Designing a minibinder for a DUF1876 protein

The target is a DUF1876 domain-containing protein from Actinomycetes.

Target sequence: MQHVAGWHVEVEFDEDERHARAAAMLRLRDGTELRARGQAARHPDDPGEPRVGEELAGARALADLADQLREKGGREAHELRTAGAA

Starting binder sequence: IAEYLLRLLAVARRLRRAVLRRRGIDDDARRGHRRFRIRIDINLYRDDDGDIELRIRITVLDGDRLRLAAVARTGRAAFDLWFDRADRALQ

Co-folded model of the target and the binder:
Amino acid sequence: MQHVAGWHVEVEFDEDERHARAAAMLRLRDGTELRARGQAARHPDDPGEPRVGEELAGARALADLADQLREKGGREAHELRTAGAA
Amino acid sequence: IAEYLLRLLAVARRLRRAVLRRRGIDDDARRGHRRFRIRIDINLYRDDDGDIELRIRITVLDGDRLRLAAVARTGRAAFDLWFDRADRALQ
């Protein structure tokens, strides 16, 4: 059995009365480390819905990571195509 | 892949809440800040027949305290079925 790919993702949530914050890190097999953050405000009048803030903050952090990963992958694929065309 | 990471994160968050509820641990804002970490390890393996195996580990930590460790092994075709089963269990 051959290990083909690996992703290590960590998302830390830090929430208080005003904000839900998410700090995300992605580590690839080649040692590449990508980091992103997301946050969402909590309304002062919305004490019962902490899941919405967590969900938005997490989604924003992961979307940023995904964009960074797409940019990295697109650049690398382009570089391989150009190198192969030579 | 962003979509799968979002699904895995949602599953991990729901599992954390279920474990805390089952153990009677109050996740209440009265304690001030809530700080927890979700760790997701996704590994792809190819066997000798060329088939793909996914190994997924989810770890949830509140501060330094481990709350949950879950492991799943699945083939590519069963990957979406694993998500459906996990989501249904948390409804």

Nothing here is measured in a lab: every structure is a computer prediction, and every outcome is judged from the predicted interface.

Q: What does Phe36Tyr, in the binder's first strand, do?

A: The modelled interface is essentially unchanged. Both rings rest against target Phe13 and Glu54, with a backbone hydrogen bond to Phe13. Tyrosine adds a hydrogen bond to Glu54 for no net gain, while binder Glu53 loses touch with target Met1. The starting sequence remains the working design.

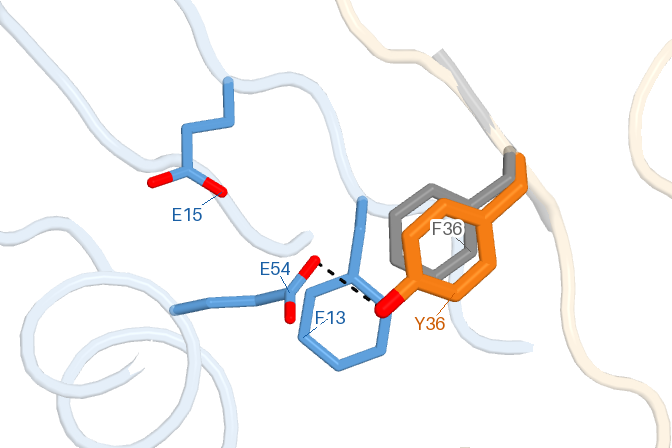
Phe36Tyr, with the old side chain in gray, the new one in orange, and target Phe13, Glu15 and Glu54 in blue. In every panel, a dashed line is a polar contact in that particular model; the description keeps to bonds found in a majority of the models.

Q: How does Ala10Arg, in the binder's first helix, fare?

A: The modelled interface improves. Alanine has no lasting contact with the target, whereas the longer, positive arginine forms a salt bridge with target Glu55. Binder Arg13 gains a bridge to Glu55 too, so better charge pairing probably explains the gain. This becomes the working design.

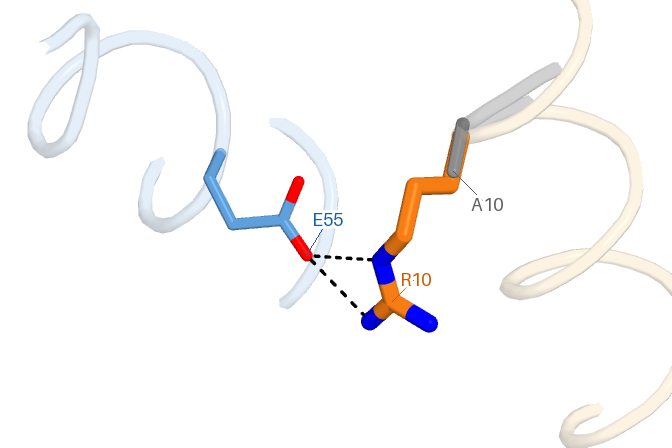
Ala10Arg with target Glu55.

Q: What follows from Arg37Glu in the first strand?

A: The modelled interface deteriorates sharply. Arg37 forms salt bridges with target Glu10 and Glu12. Glutamate still touches Glu12, but gives up both bridges and sets a negative charge beside Glu10, probably turning attraction into repulsion. Arg37 stays.

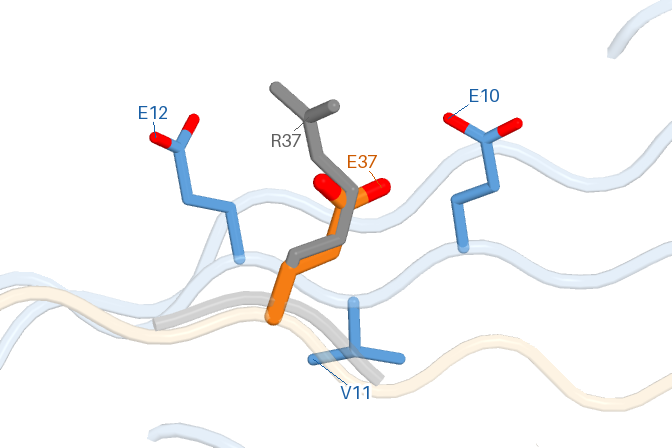
Arg37Glu with target Glu10, Val11 and Glu12.

Q: What about Arg34Glu, at the start of that strand?

A: The modelled interface again deteriorates greatly. Arg34 bridges to target Glu15 and Glu54, although it lies against the positive target Arg51. Glutamate keeps the backbone hydrogen bond to Glu15 but faces both acids with a like charge, and binder Arg10 loses its bridge to target Glu55. The two acids appear to matter more here than Arg51, and Arg34 is kept.

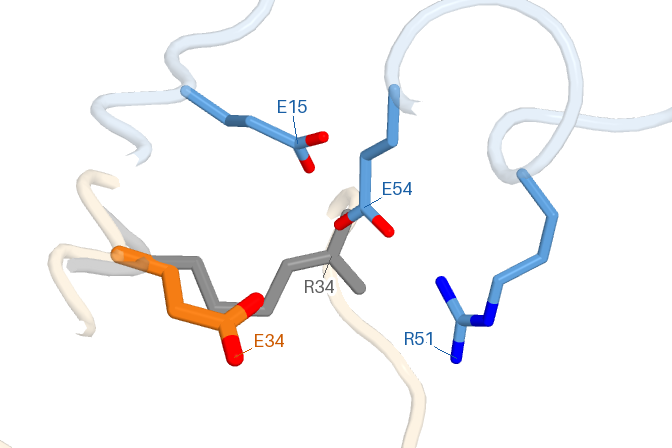
Arg34Glu with target Glu15, Arg51 and Glu54.

Q: What happens with Ile40Tyr, further along the first strand?

A: The modelled interface deteriorates severely. Ile40 pairs through its backbone with target Val9. The tyrosine design cannot be placed reliably on the target, so its contacts are unknown. The ring may be too bulky for this spot, but that is a guess. Isoleucine stays.

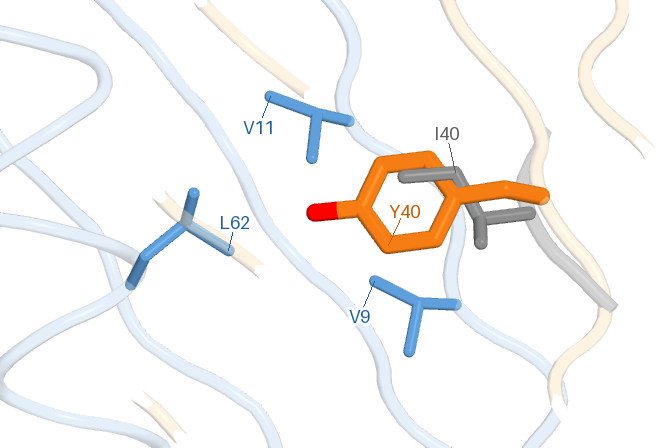
Ile40Tyr with target Val9, Val11 and Leu62.

Q: What is the effect of Ala2Glu, at the start of the first helix?

A: The modelled interface deteriorates. Ala2 only grazes target Ala66, while glutamate lies against Ala63 and Ala66 and forms a salt bridge with Arg70. Binder Arg13 stops packing against target Glu54, but the contacts do not clearly explain the result. The substitution is dropped despite its new bridge.

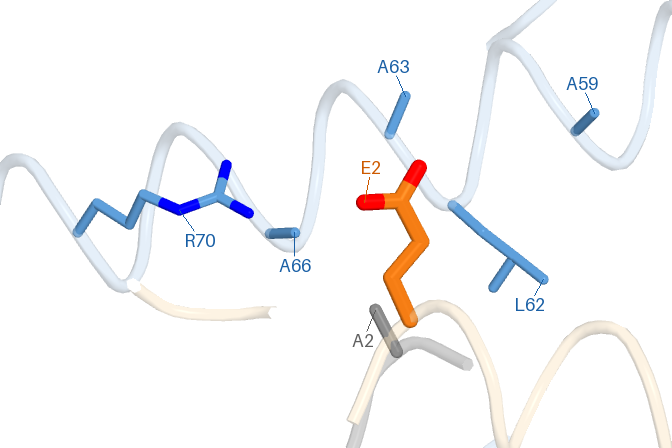
Ala2Glu with target Ala63, Ala66 and Arg70.

Q: And Ala2Val at the same position?

A: The modelled interface holds about level. Valine reaches target Leu62 and sits more fully against Ala66. A small hydrophobic side chain seems to be tolerated on this nonpolar patch, but the added contact brings no evident benefit, so the working design keeps Ala2.

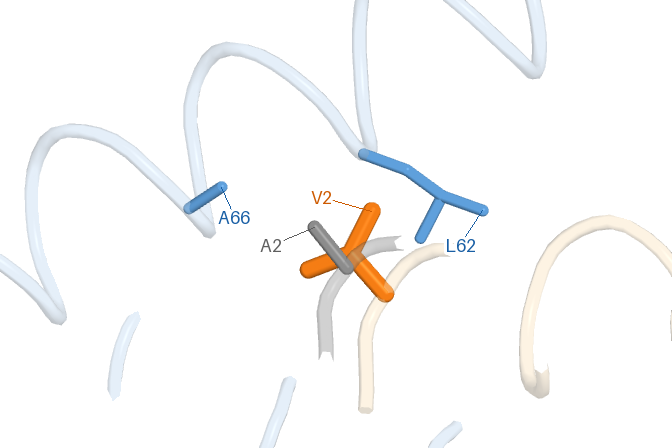
Ala2Val with target Leu62 and Ala66.

Q: How does Phe36Met in the first strand turn out?

A: There is a large deterioration in the modelled interface. Methionine keeps the backbone bond and side-chain contact with target Phe13 but no longer meets Glu54. Binder Leu9 also loses target Val11, and binder Arg13 loses Phe13. The rigid ring may support the surrounding packing in a way that a flexible chain cannot. Phe36 remains.

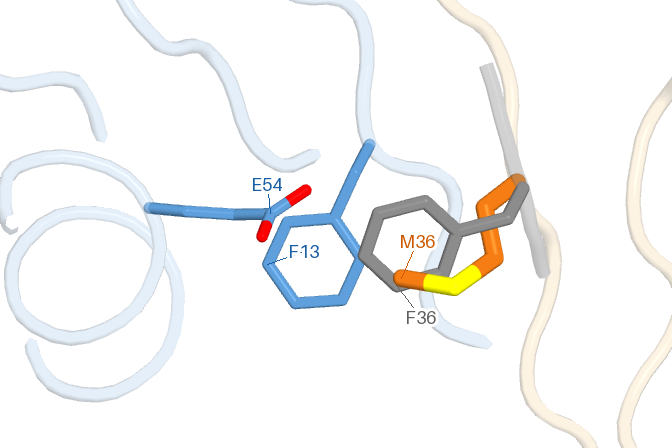
Phe36Met with target Phe13 and Glu54.

Q: What does Arg30Ser do in the loop before the first strand?

A: The modelled interface deteriorates steeply. Neither residue touches the target consistently, so the contacts offer no explanation. Arginine might shape the loop or supply positive charge near an acidic target. The working design retains it.

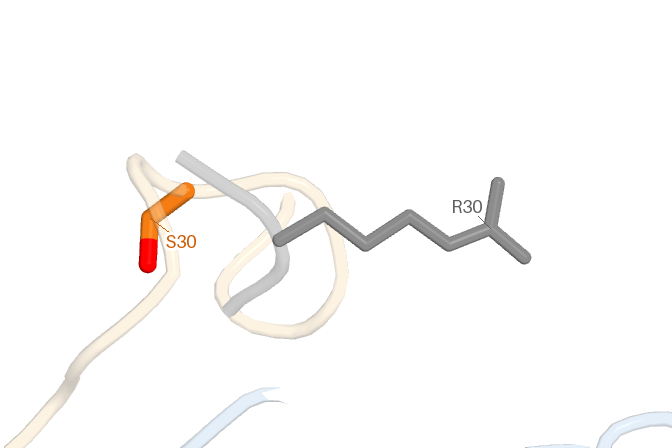
Arg30Ser, with the old binder laid onto the new pose.

Q: What comes of Gly75Val in the binder's second helix?

A: The modelled interface improves. Glycine has no regular partner on the target, whereas valine rests against target Ala83. Some contacts disappear: binder Leu5 with target Val9, Arg13 with target Phe13, and His33 with target Asp16. The new hydrophobic contact may outweigh these, and replacing glycine may also steady the helix. The working design now carries Arg10 and Val75.

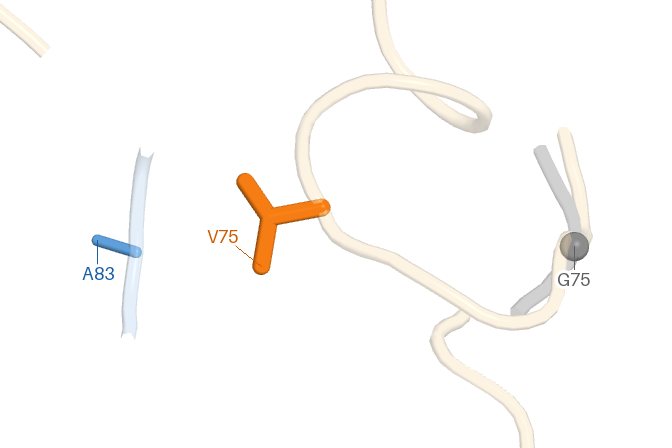
Gly75Val with target Ala83, the old binder laid onto the new pose.

Q: How does the design respond to Ile42Leu in the first strand?

A: Its modelled interface deteriorates. Both residues lie against target Trp7 and hydrogen-bond to its backbone. The differences arise elsewhere: binder Leu5 trades target Leu62 for Val9, Leu44 loses target Ala5, and Arg13 regains target Phe13. Isoleucine branches close to the backbone, which generally suits strands and may hold this packing better. Ile42 stays.

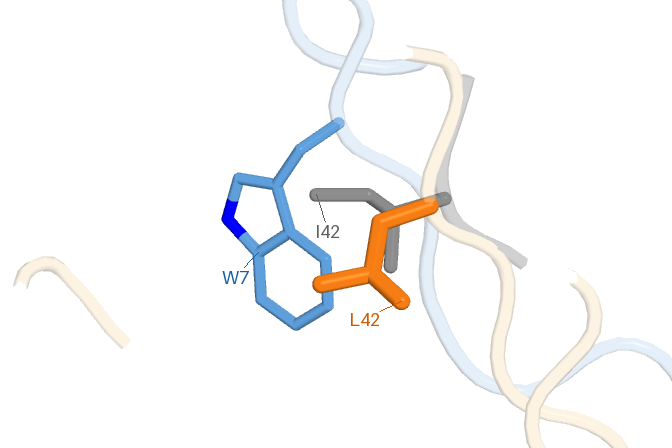
Ile42Leu with target Trp7.

Q: What about Glu53Asp in the binder's second strand?

A: The modelled interface deteriorates greatly. In the working design Glu53 lies against target Met1, which the shorter aspartate hardly reaches. The binder shifts and gains some contacts, but its Ile1, Leu5 and Leu6 lose target Trp7, Leu62 and Ala59, respectively. Since the charge is the same, length probably matters. Glu53 is kept.

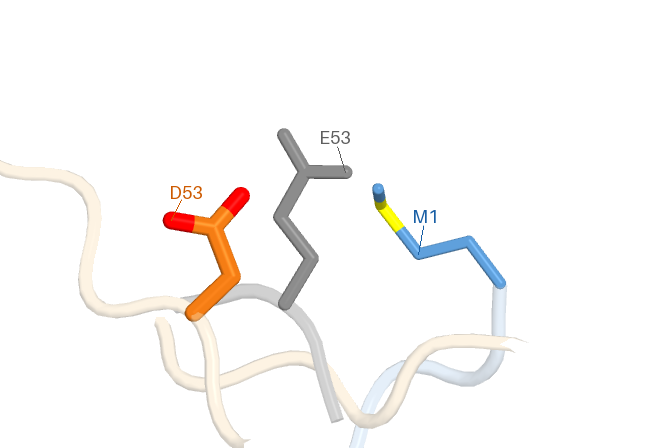
Glu53Asp with target Met1, the old binder laid onto the new pose.

Q: What happens with Asp28Arg, in the loop after the first helix?

A: A sharp deterioration of the modelled interface follows. Asp28 just brushes target Arg51, and arginine finds no stable partner. The binder moves, its Leu5 swapping target Leu62 for Leu69 and its Leu6 leaving Ala59 and Leu62. Repulsion from Arg51 could contribute, though so faint a contact is thin evidence. Asp28 remains.

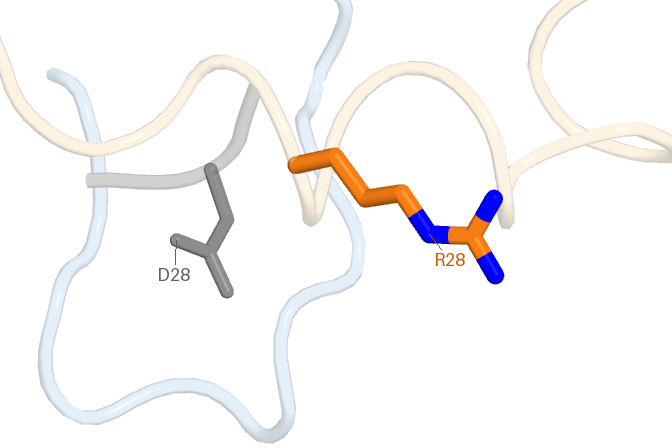
Asp28Arg, with the old binder laid onto the new pose.

Q: How does Asp48Pro fare in the loop following the first strand?

A: The modelled interface deteriorates severely. Asp48 makes only glancing contact with target Met1, and the proline design has no dependable predicted placement. Proline restricts the backbone and might distort the turn, but there are no contacts to confirm this. The substitution is not kept.

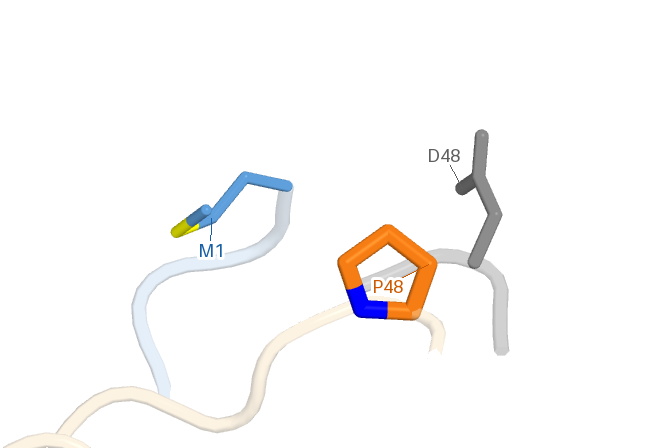
Asp48Pro with target Met1, the variant laid onto the earlier design's pose.

Q: What does Phe36Tyr do with Arg10 and Val75 in place?

A: This time the modelled interface deteriorates greatly. As before, tyrosine keeps the contacts with target Phe13 and Glu54 and adds a hydrogen bond to Glu54. Binder His33 stops packing against target Asp14, while Arg13 and Arg37 gain packing with target Phe13 and Glu12, respectively. These changes do not explain so large a drop, but the result shows that a substitution neutral in one design can be costly in another. Phe36 stays.

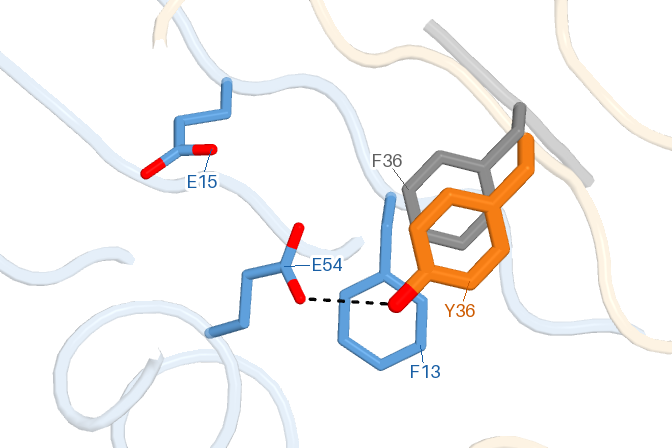
Phe36Tyr with target Phe13, Glu15 and Glu54.

Q: What is the effect of Arg39Glu in the first strand?

A: The modelled interface deteriorates. Both side chains lie against target His8 and Glu10, but the salt bridge to Glu10 gives way to two neighbouring negative charges, the likely cause. Arg39 is retained.

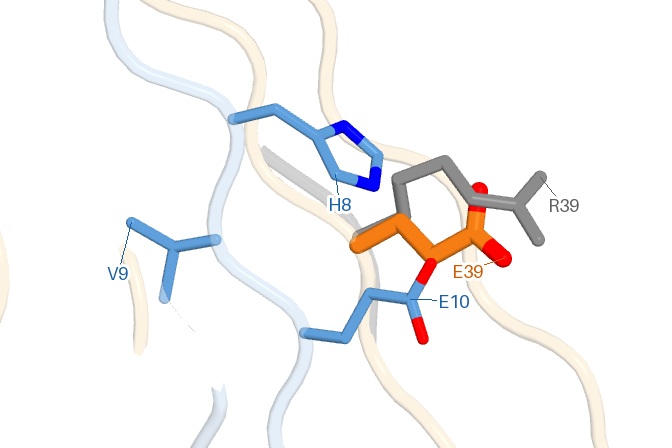
Arg39Glu with target His8, Val9 and Glu10.

The best design overall carries Ala10Arg and Gly75Val. Its modelled interface improves greatly on the starting one and is predicted with confidence.

Final binder sequence: IAEYLLRLLRVARRLRRAVLRRRGIDDDARRGHRRFRIRIDINLYRDDDGDIELRIRITVLDGDRLRLAAVARTVRAAFDLWFDRADRALQ

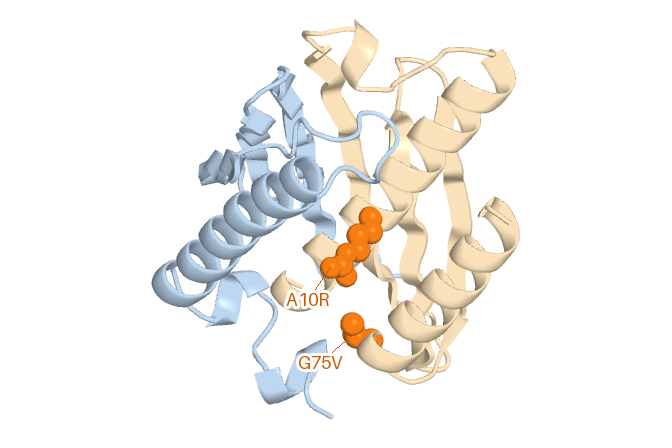
The final complex, with the target in pale blue, the binder in pale orange, and the Ala10Arg and Gly75Val side chains as orange spheres.

For this target, the predictions favor a binder strand, residues 34 to 46, paired backbone to backbone with the target from Glu15 back to Gln2. They favor arginine at binder positions 34, 37 and 39, facing target Glu15, Glu54, Glu12 and Glu10, and at position 10, which joins Arg13 at target Glu55. Among hydrophobic side chains, they prefer phenylalanine at 36, isoleucine at 40 and 42, and valine at 75 against target Ala83. Binder Leu5, Leu6 and Leu9 cover target Leu62, though none is tested by substitution.

The predictions disfavor acids opposite the target's acidic strand, and replacing Phe36, Ile40 or Ile42 with the alternatives tried. At the margins they favor keeping Asp28, Arg30, Asp48 and the full length of Glu53, with a small nonpolar residue rather than glutamate at position 2. An added contact alone does not ensure stronger predicted binding, and a residue with little contact is not necessarily free to change.